The target was a bacterial CBS domain-containing protein.

Target sequence: MSDNFSALTSHRLKTGSGFARPTQVLPQNVTLNDPAINVMTDLRSVSVVNVRAGTSMEKANAKMIRYGVRTLLVLDDTDRVAGFLTASDVLGEKPVRFLQQVGGTHADILVGDVMTVQSELDVLRLEDVMRARVGDVLATLKAAGRQHAMVVEEGADGSQTVRGLFSATQIARQLGVRINTAEVVRIFAEIEAAVGAH

Starting binder sequence: MNELEALHLRNLAQLLYMNIAESVEDFTIADLEEFIRRTKKLQRKVKKFKKKASGKVADYFQMTIDFFQESIDLLETELRRQRAQ

Structure prediction before any mutation:
């Protein structure tokens, strides 16, 4: 067989060279009429922080703090989506209610005990998102009463892969909407009431 | 304050911190000043609670105090940044 290829000239790597990392570049500013994908976190470009359902809730909490995130994707042993965990799941009333009903200690609570299980997740299809606008996503989140929505891509065989994530807070920042402090004020009032009762 | 109540207080303090951390750059100076004042007041009260507590309850109060301190640090850093502009 004839060998018709020629080797490229090679060179030595300079000392101190860095490397490229996959990142997603999202527009700093959008309008309600802009394409919805401009406000989607694309999981092919950015790794989402994840955890296992069998992980302790306290370890998941520590992971949220360490990585500076308010959400974790929950995976099963085969790296498929088992659920979704938010800071509110961990820090709200669910853990207290769980212990009151089941007993045990706070350390005994697992991610799986407080997460939104996969069967209860409502998702958006990527093909619908590709035709949607930013305003449509906000309307969806408002109608569902949710701060986050997941986006799935369907394969030719009908399988689903989680492809993206919307966050109401991130979208508000990209819209240039001043962040509403109502949630912070609500949490203050709750703490002040708890402290003042004693 | 019983153990579950102290735990819930710790969780609320963490939730406060996380909400502040997410949005602090968007707060006004008036918000920053108000939230600093309220957090410091709560921290002082919880410090008094801790002096009279033991065991897990005291541990939860200490974690609460630490989360309040993290919130104060974020708020004060941003307040200084905005006043310098």
């Amino acid at each position: 067989m004839s060998d018709n290829f020629s080797a490229l000239t090679s060179h030595r790597l300079k000392t101190g060279s860095g490397f490229a990392r996959p990142t997603q570049v999202l527009p700093q500013n959008v309008t309600l009429n802009d394409p919805a994908i401009n406000v989607m976190t694309d999981l092919r470009s950015v790794s989402v922080v994840n955890v296992r359902a069998g992980t302790s809730m306290e370890k998941a909490n520590a992971k949220m703090i360490r990585y500076g995130v308010r959400t974790l994707l929950v995976l099963d042993d085969t790296d498929r989506v088992a659920g979704f965990l938010t800071a509110s799941d961990v820090l709200g009333e669910k853990p207290v209610r769980f212990l009151q009903q089941v007993g045990g200690t706070h350390a005994d609570i697992l991610v799986g005990d407080v997460m939104t299980v996969q069967s209860e997740l409502d998702v958006l299809r990527l093909e619908d998102v590709m035709r949607a606008r930013v305003g449509d996503v906000l309307a969806t989140l408002k109608a569902a009463g949710r701060q986050h929505a997941m986006v799935v891509e369907e394969g030719a065989d009908g399988s689903q892969t989680v492809r993206g994530l919307f966050s109401a807070t991130q979208i508000a920042r990209q819209l240039g909407v001043r962040i509403n402090t109502a949630e912070v004020v609500r949490i203050f009032a709750e703490i002040e009431a708890a402290v003042g009762a004693h | 304050m019983n153990e579950l109540e102290a735990l819930h207080l710790r969780n609320l303090a963490q939730l406060l911190y996380m909400n502040i951390a997410e949005s602090v750059e968007d707060f006004t100076i008036a918000d920053l000043e108000e939230f600093i004042r309220r957090t410091k007041k709560l921290q002082r009260k919880v410090k008094k609670f801790k002096k009279k507590a033991s065991g897990k309850v005291a541990d939860y109060f200490q974690m609460t105090i630490d989360f309040f301190q993290e919130s104060i640090d974020l708020l004060e850093t941003e307040l200084r940044r905005q006043r310098a502009q």

All structures and binding outcomes here were predicted from modelled interfaces, not measured.

Trial 1 made M1T+F27L in the starting binder, the first baseline, and predicted binding was unchanged. The binder's M1 and E5 contacts with target H198 disappeared, and L27 only grazed target T181, where F27 had rested. Binder D26 and T28 also left the target, so these contacts seemed dispensable. Neither change was kept.

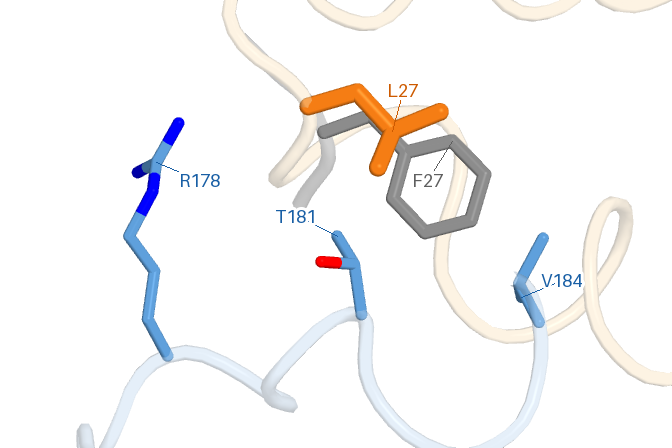
F27L is shown near target R178, T181 and V184, with the old side chain gray, the new one orange and target residues blue. Only one of the repeated predictions is pictured each time, with dashes for its possible hydrogen bonds; some don't hold up in repeat predictions, and the text doesn't count them.

Trial 2, A13Y+R38L, was predicted to be damaging and was discarded. On binder helix 1, Y13 pressed against target I191, which alanine had hardly reached, while binder F68 lost touch with it. On helix 2, L38 stayed against target F188 but could not form arginine's salt bridge to target E192. Either crowding or the missing charge could have been responsible.

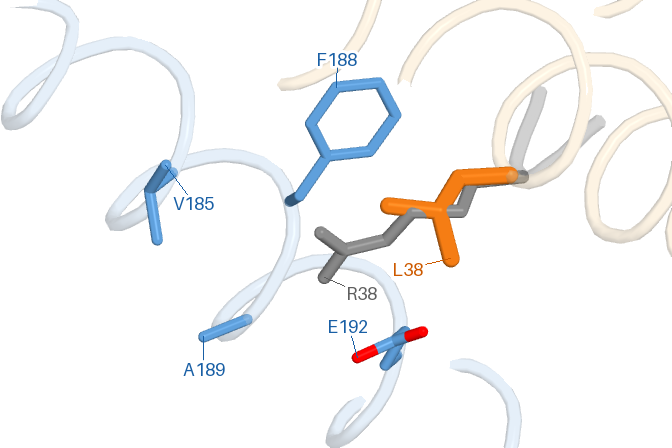
R38L is shown beside target F188 and E192.

Trial 3 introduced S23N, which was predicted to be tolerated. Near the end of binder helix 1, the larger polar side chain exchanged contact with target I179 for N180, and binder T28 left target R178. The trade appeared even, and the baseline stayed.

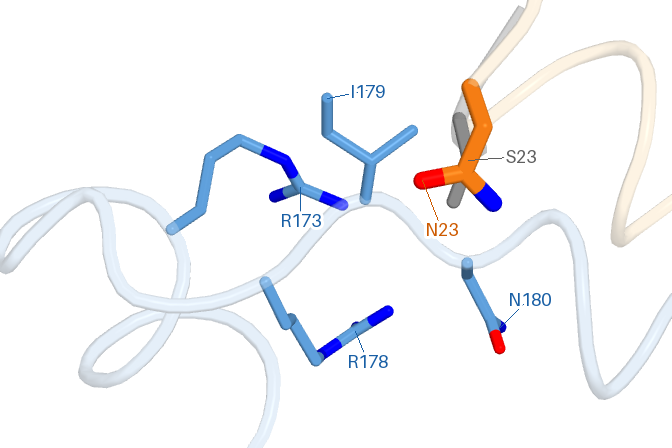
S23N is shown with target R173, R178, I179 and N180.

Trial 4 tested H8R, and predicted binding improved. Histidine, early in binder helix 1, had only brushed target G92 and V96, whereas arginine formed a salt bridge with target E190. A long, positive side chain plausibly suited the acidic surface within reach. Binder D26 also gained a backbone hydrogen bond to target R178. This design became the baseline.

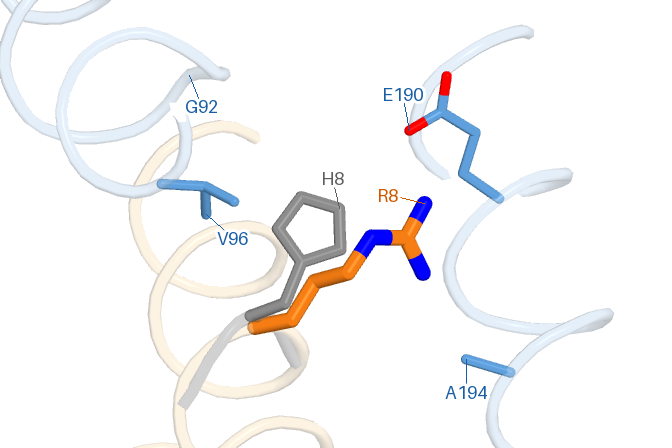
H8R is shown among target G92, V96, E190 and A194.

In trial 5, A21R+S23N, the modelled interface improved, and both changes were carried forward. Binder A21 on helix 1 had made no lasting contact, but R21 hydrogen-bonded to the backbone of target I65. Binder N19 and E22 engaged target R70 more fully, although the bridge from binder R8 to target E190 disappeared. Since N23 scarcely met the target and had been neutral alone, A21R was the likelier source of the gain.

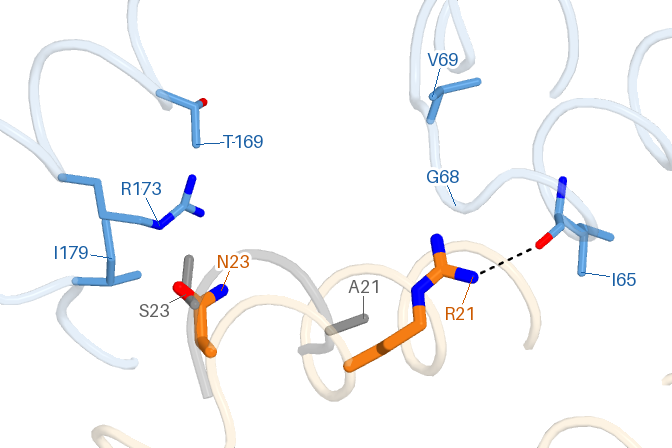
A21R+S23N is shown with target I65, G68, R173 and I179.

Trial 6 combined L9F+L16K+E22I+D31E, and predicted binding was sharply reduced. The variant could not be placed reliably on the target, leaving its contacts unknown. In the baseline, binder L16 had nestled among target I187, F188 and I191, and binder E22 had paired with target R70. Burying a lysine in that hydrophobic patch and removing the salt bridge were both plausible harms, but no change was isolated. All were dropped.

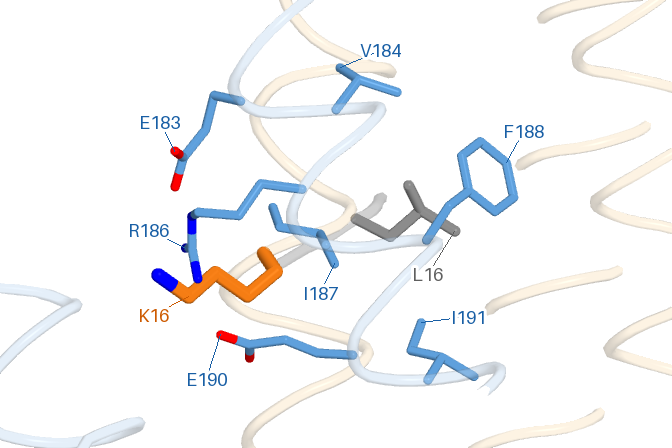
L16K is shown near target I187, F188 and I191, with the variant overlaid on the earlier design's pose.

With R38K+Q69E in trial 7, predicted binding was unchanged, as was the baseline. Like arginine, binder K38 offered a hydrocarbon stem to target F188 and a positive tip to target E192. Position 69, on binder helix 3, had no stable target contact before or after.

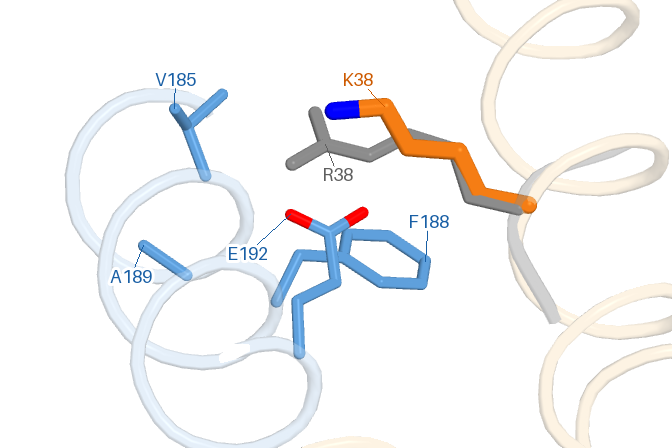
R38K is shown next to target F188 and E192.

Trial 8, F35Y+T39S, was predicted to be tolerated but was not adopted. On binder helix 2, Y35 held target V184 and F188 while giving up T181 and V185. The smaller S39 only skimmed target F188, against which threonine had packed. New contacts from binder M18 to target A87 and binder D26 to target I179 may have compensated.

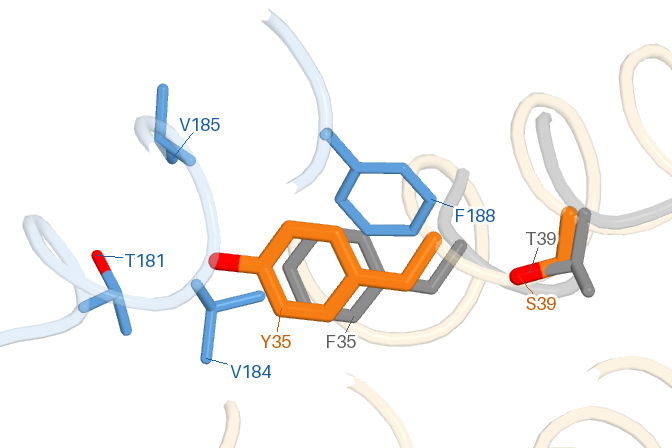
F35Y+T39S is shown with target T181, V184, V185 and F188.

Trial 9 made F35L+K56L, and the modelled interface held steady. Binder L35 retained only target F188, while binder F27 picked up target V184, suggesting that position 35 did not require an aromatic ring. On helix 3, L56 lost lysine's faint contact with target T105. The baseline was retained.

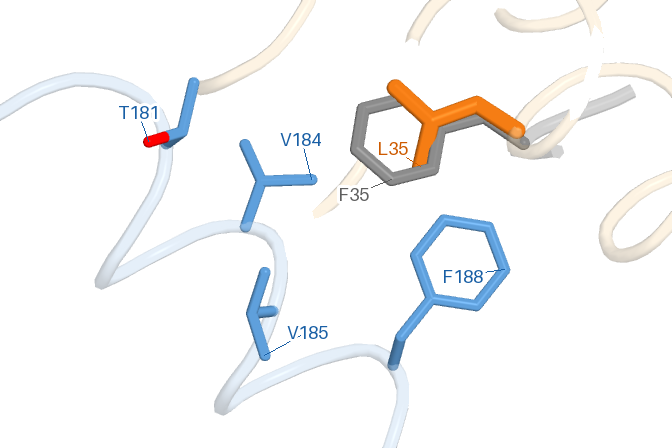
F35L is shown alongside target T181, V184, V185 and F188.

The trial 10 variant, Q14F+E22M, was expected to be a much weaker binder and was set aside. Midway along binder helix 1, Q14 had hydrogen-bonded to target N61 and lain against I65 and L91. Phenylalanine lost that bond and the L91 contact, while uncharged M22 still touched target R70 but made no salt bridge. Binder R10 also lost its bridge to target E58, and binder M18 and N19 lost their hold on R70. Either change could have driven the decline.

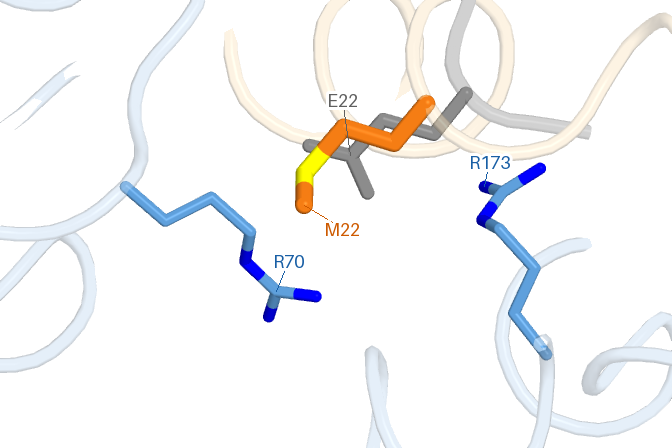
E22M is shown with target R70 and R173.

Trial 11 tried R21I, and predicted binding was reduced. Isoleucine's side chain could not donate a hydrogen bond to the backbone of target I65, and it found no other steady partner. This supported the inference that arginine's reach and polar tip had helped in trial 5. Binder R21 stayed.

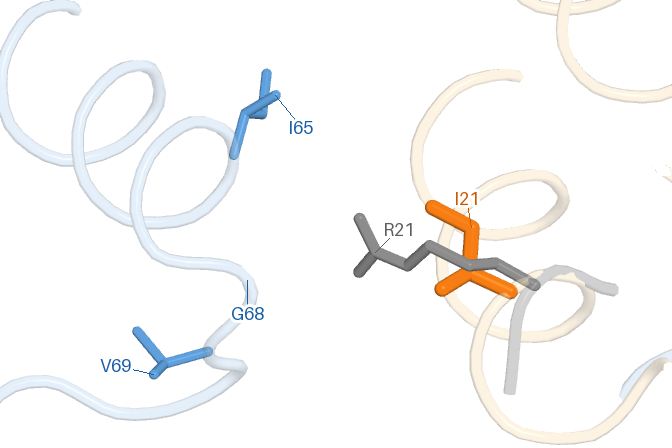
R21I is shown near target I65, G68 and V69.

Trial 12, Q14V+R38L, was predicted to be tolerated, leaving the baseline in place. Binder V14 touched only target L91, and the salt bridges from binder R10 to target E58 and binder R38 to target E192 were lost. These polar contacts seemed replaceable, perhaps offset by binder L4 and R8 meeting target Q100 and V96. The result also cast suspicion on A13Y in trial 2, although the baselines differed.

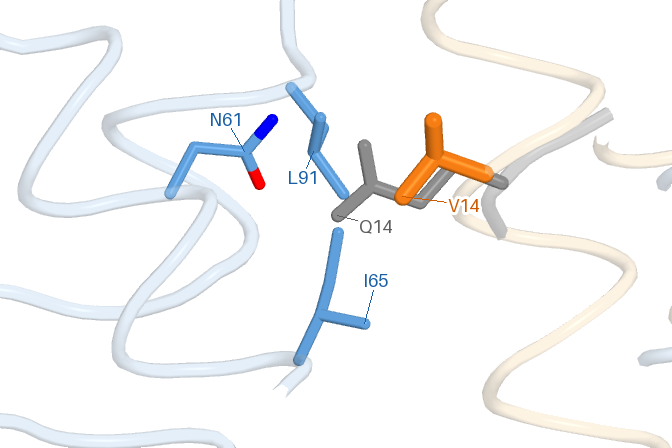
Q14V is shown with target N61, I65 and L91.

In trial 13, Q14Y+K45Y, the modelled interface deteriorated severely, and neither change was kept. On binder helix 2, Y45 lay against target V195 as lysine had. Binder Y14 kept target I65 and L91 but lost the bond to N61, and binder R10, N19 and R21 lost polar links to the target. A bulky ring at position 14 may have unsettled helix 1, despite new salt bridges to target E190 and R173.

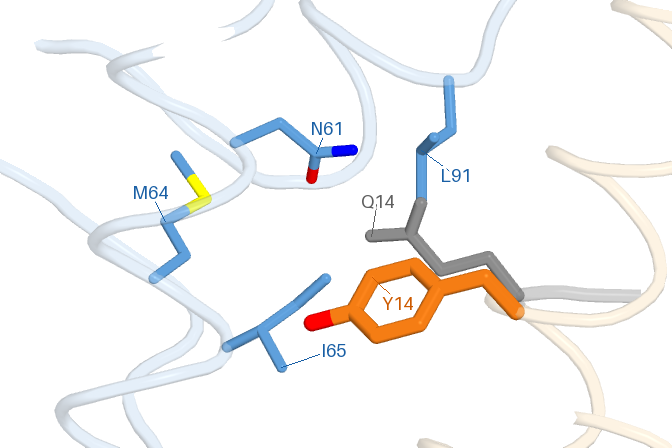
Q14Y is shown among target N61, M64, I65 and L91.

Trial 14 brought E5P+L15H+L42V+K56A, which was predicted to be damaging and was discarded. Binder P5 lost the hydrogen bond to target H198, and the more polar H15 kept target I187 but not L91. On helix 2, the shorter V42 no longer reached target F188 or V195, while position 56 had little contact to lose. Thinner hydrophobic packing or proline's strain on the helix could have explained the result.

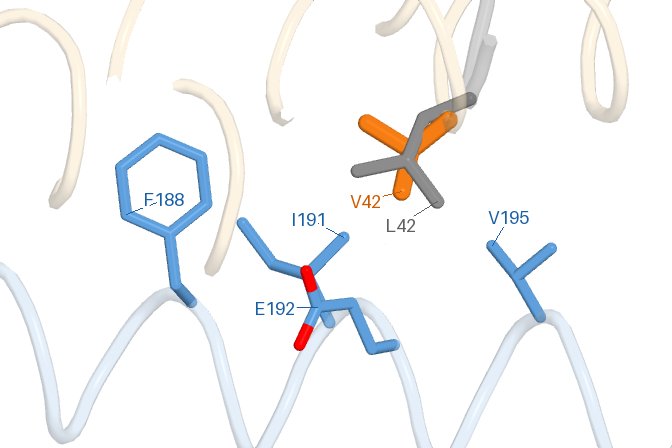
L42V is shown with target F188, I191, E192 and V195.

Trial 15 brought L15M+N19T+R37K+R38K, which was predicted to be advantageous and became the baseline. The flexible binder M15 reached target A87 as well as L91 and I187. Binder T19 preserved the hydrogen bond to target R70 and shifted its packing from target I187 to E183 and V184. Binder position 37 remained out of contact, and K38 kept target F188 without the E192 bridge. A closer fit along helix 1 was a plausible cause, but no single change could be credited.

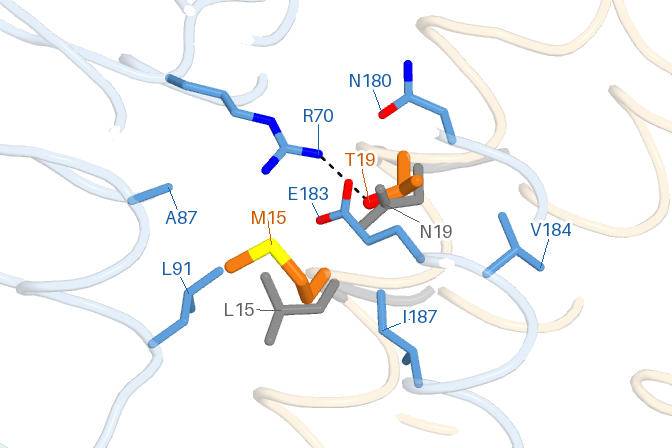
L15M+N19T is shown with target R70, A87, L91, E183, V184 and I187.

Trial 16 tested Q14H, and predicted binding was greatly reduced, so glutamine stayed. Binder H14 still hydrogen-bonded to target N61 and touched I65 and L91, so its own contacts did not explain the drop. The bridge from binder R10 to target E58 broke, but it had also broken in the tolerated valine variant. Ring shape was the more consistent suspect, since every variant with a ring at position 14 had fared very poorly.

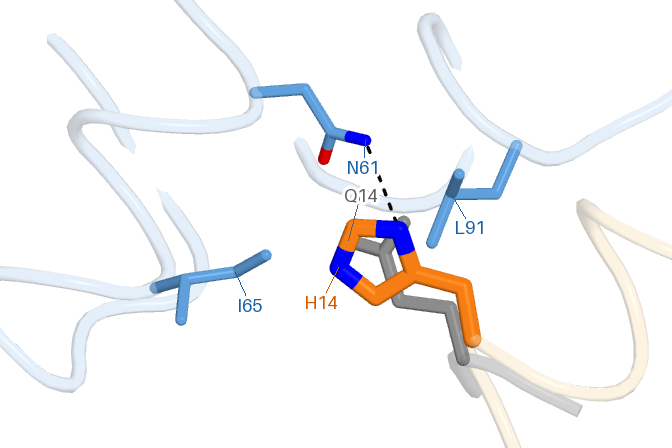
Q14H is shown beside target N61, I65 and L91.

The best design came from trial 15 and carried H8R+L15M+N19T+A21R+S23N+R37K+R38K. Its interface was modelled with confidence, and it was expected to be a far stronger binder than the starting design.

Final binder sequence: MNELEALRLRNLAQMLYMTIRENVEDFTIADLEEFIKKTKKLQRKVKKFKKKASGKVADYFQMTIDFFQESIDLLETELRRQRAQ

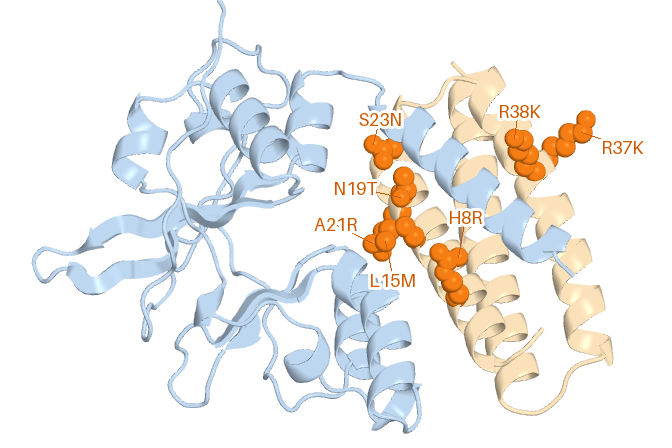
The final complex is shown with the target pale blue, the binder pale orange and side chains that differ from the start as orange spheres.

The predictions favored a binder that covered the target's hydrophobic stretch of I187, F188, I191 and V195 with nonpolar side chains, supplied here by binder L9, L12, L16, F35, L42, F49 and F68. Binder M15 extended that cover to target A87 and L91. Around this core, the favored design met target R70 with a hydrogen-bonding residue at binder position 19 and an acid at 22. The best-supported individual choices were arginine at binder position 21, reaching the backbone of target I65, and arginine at 8, whose acidic partner varied and was target E93 in the final model.

Binder position 14, facing target N61, I65 and L91, suited glutamine and tolerated valine, while position 35 accepted tyrosine or leucine and 38 accepted lysine or leucine. The predictions argued most clearly against a ring at binder position 14 and against isoleucine at 21. More tentatively, because these changes came in groups, they favored keeping binder position 13 small, 15 and 16 hydrophobic, 22 acidic and 42 as long as leucine.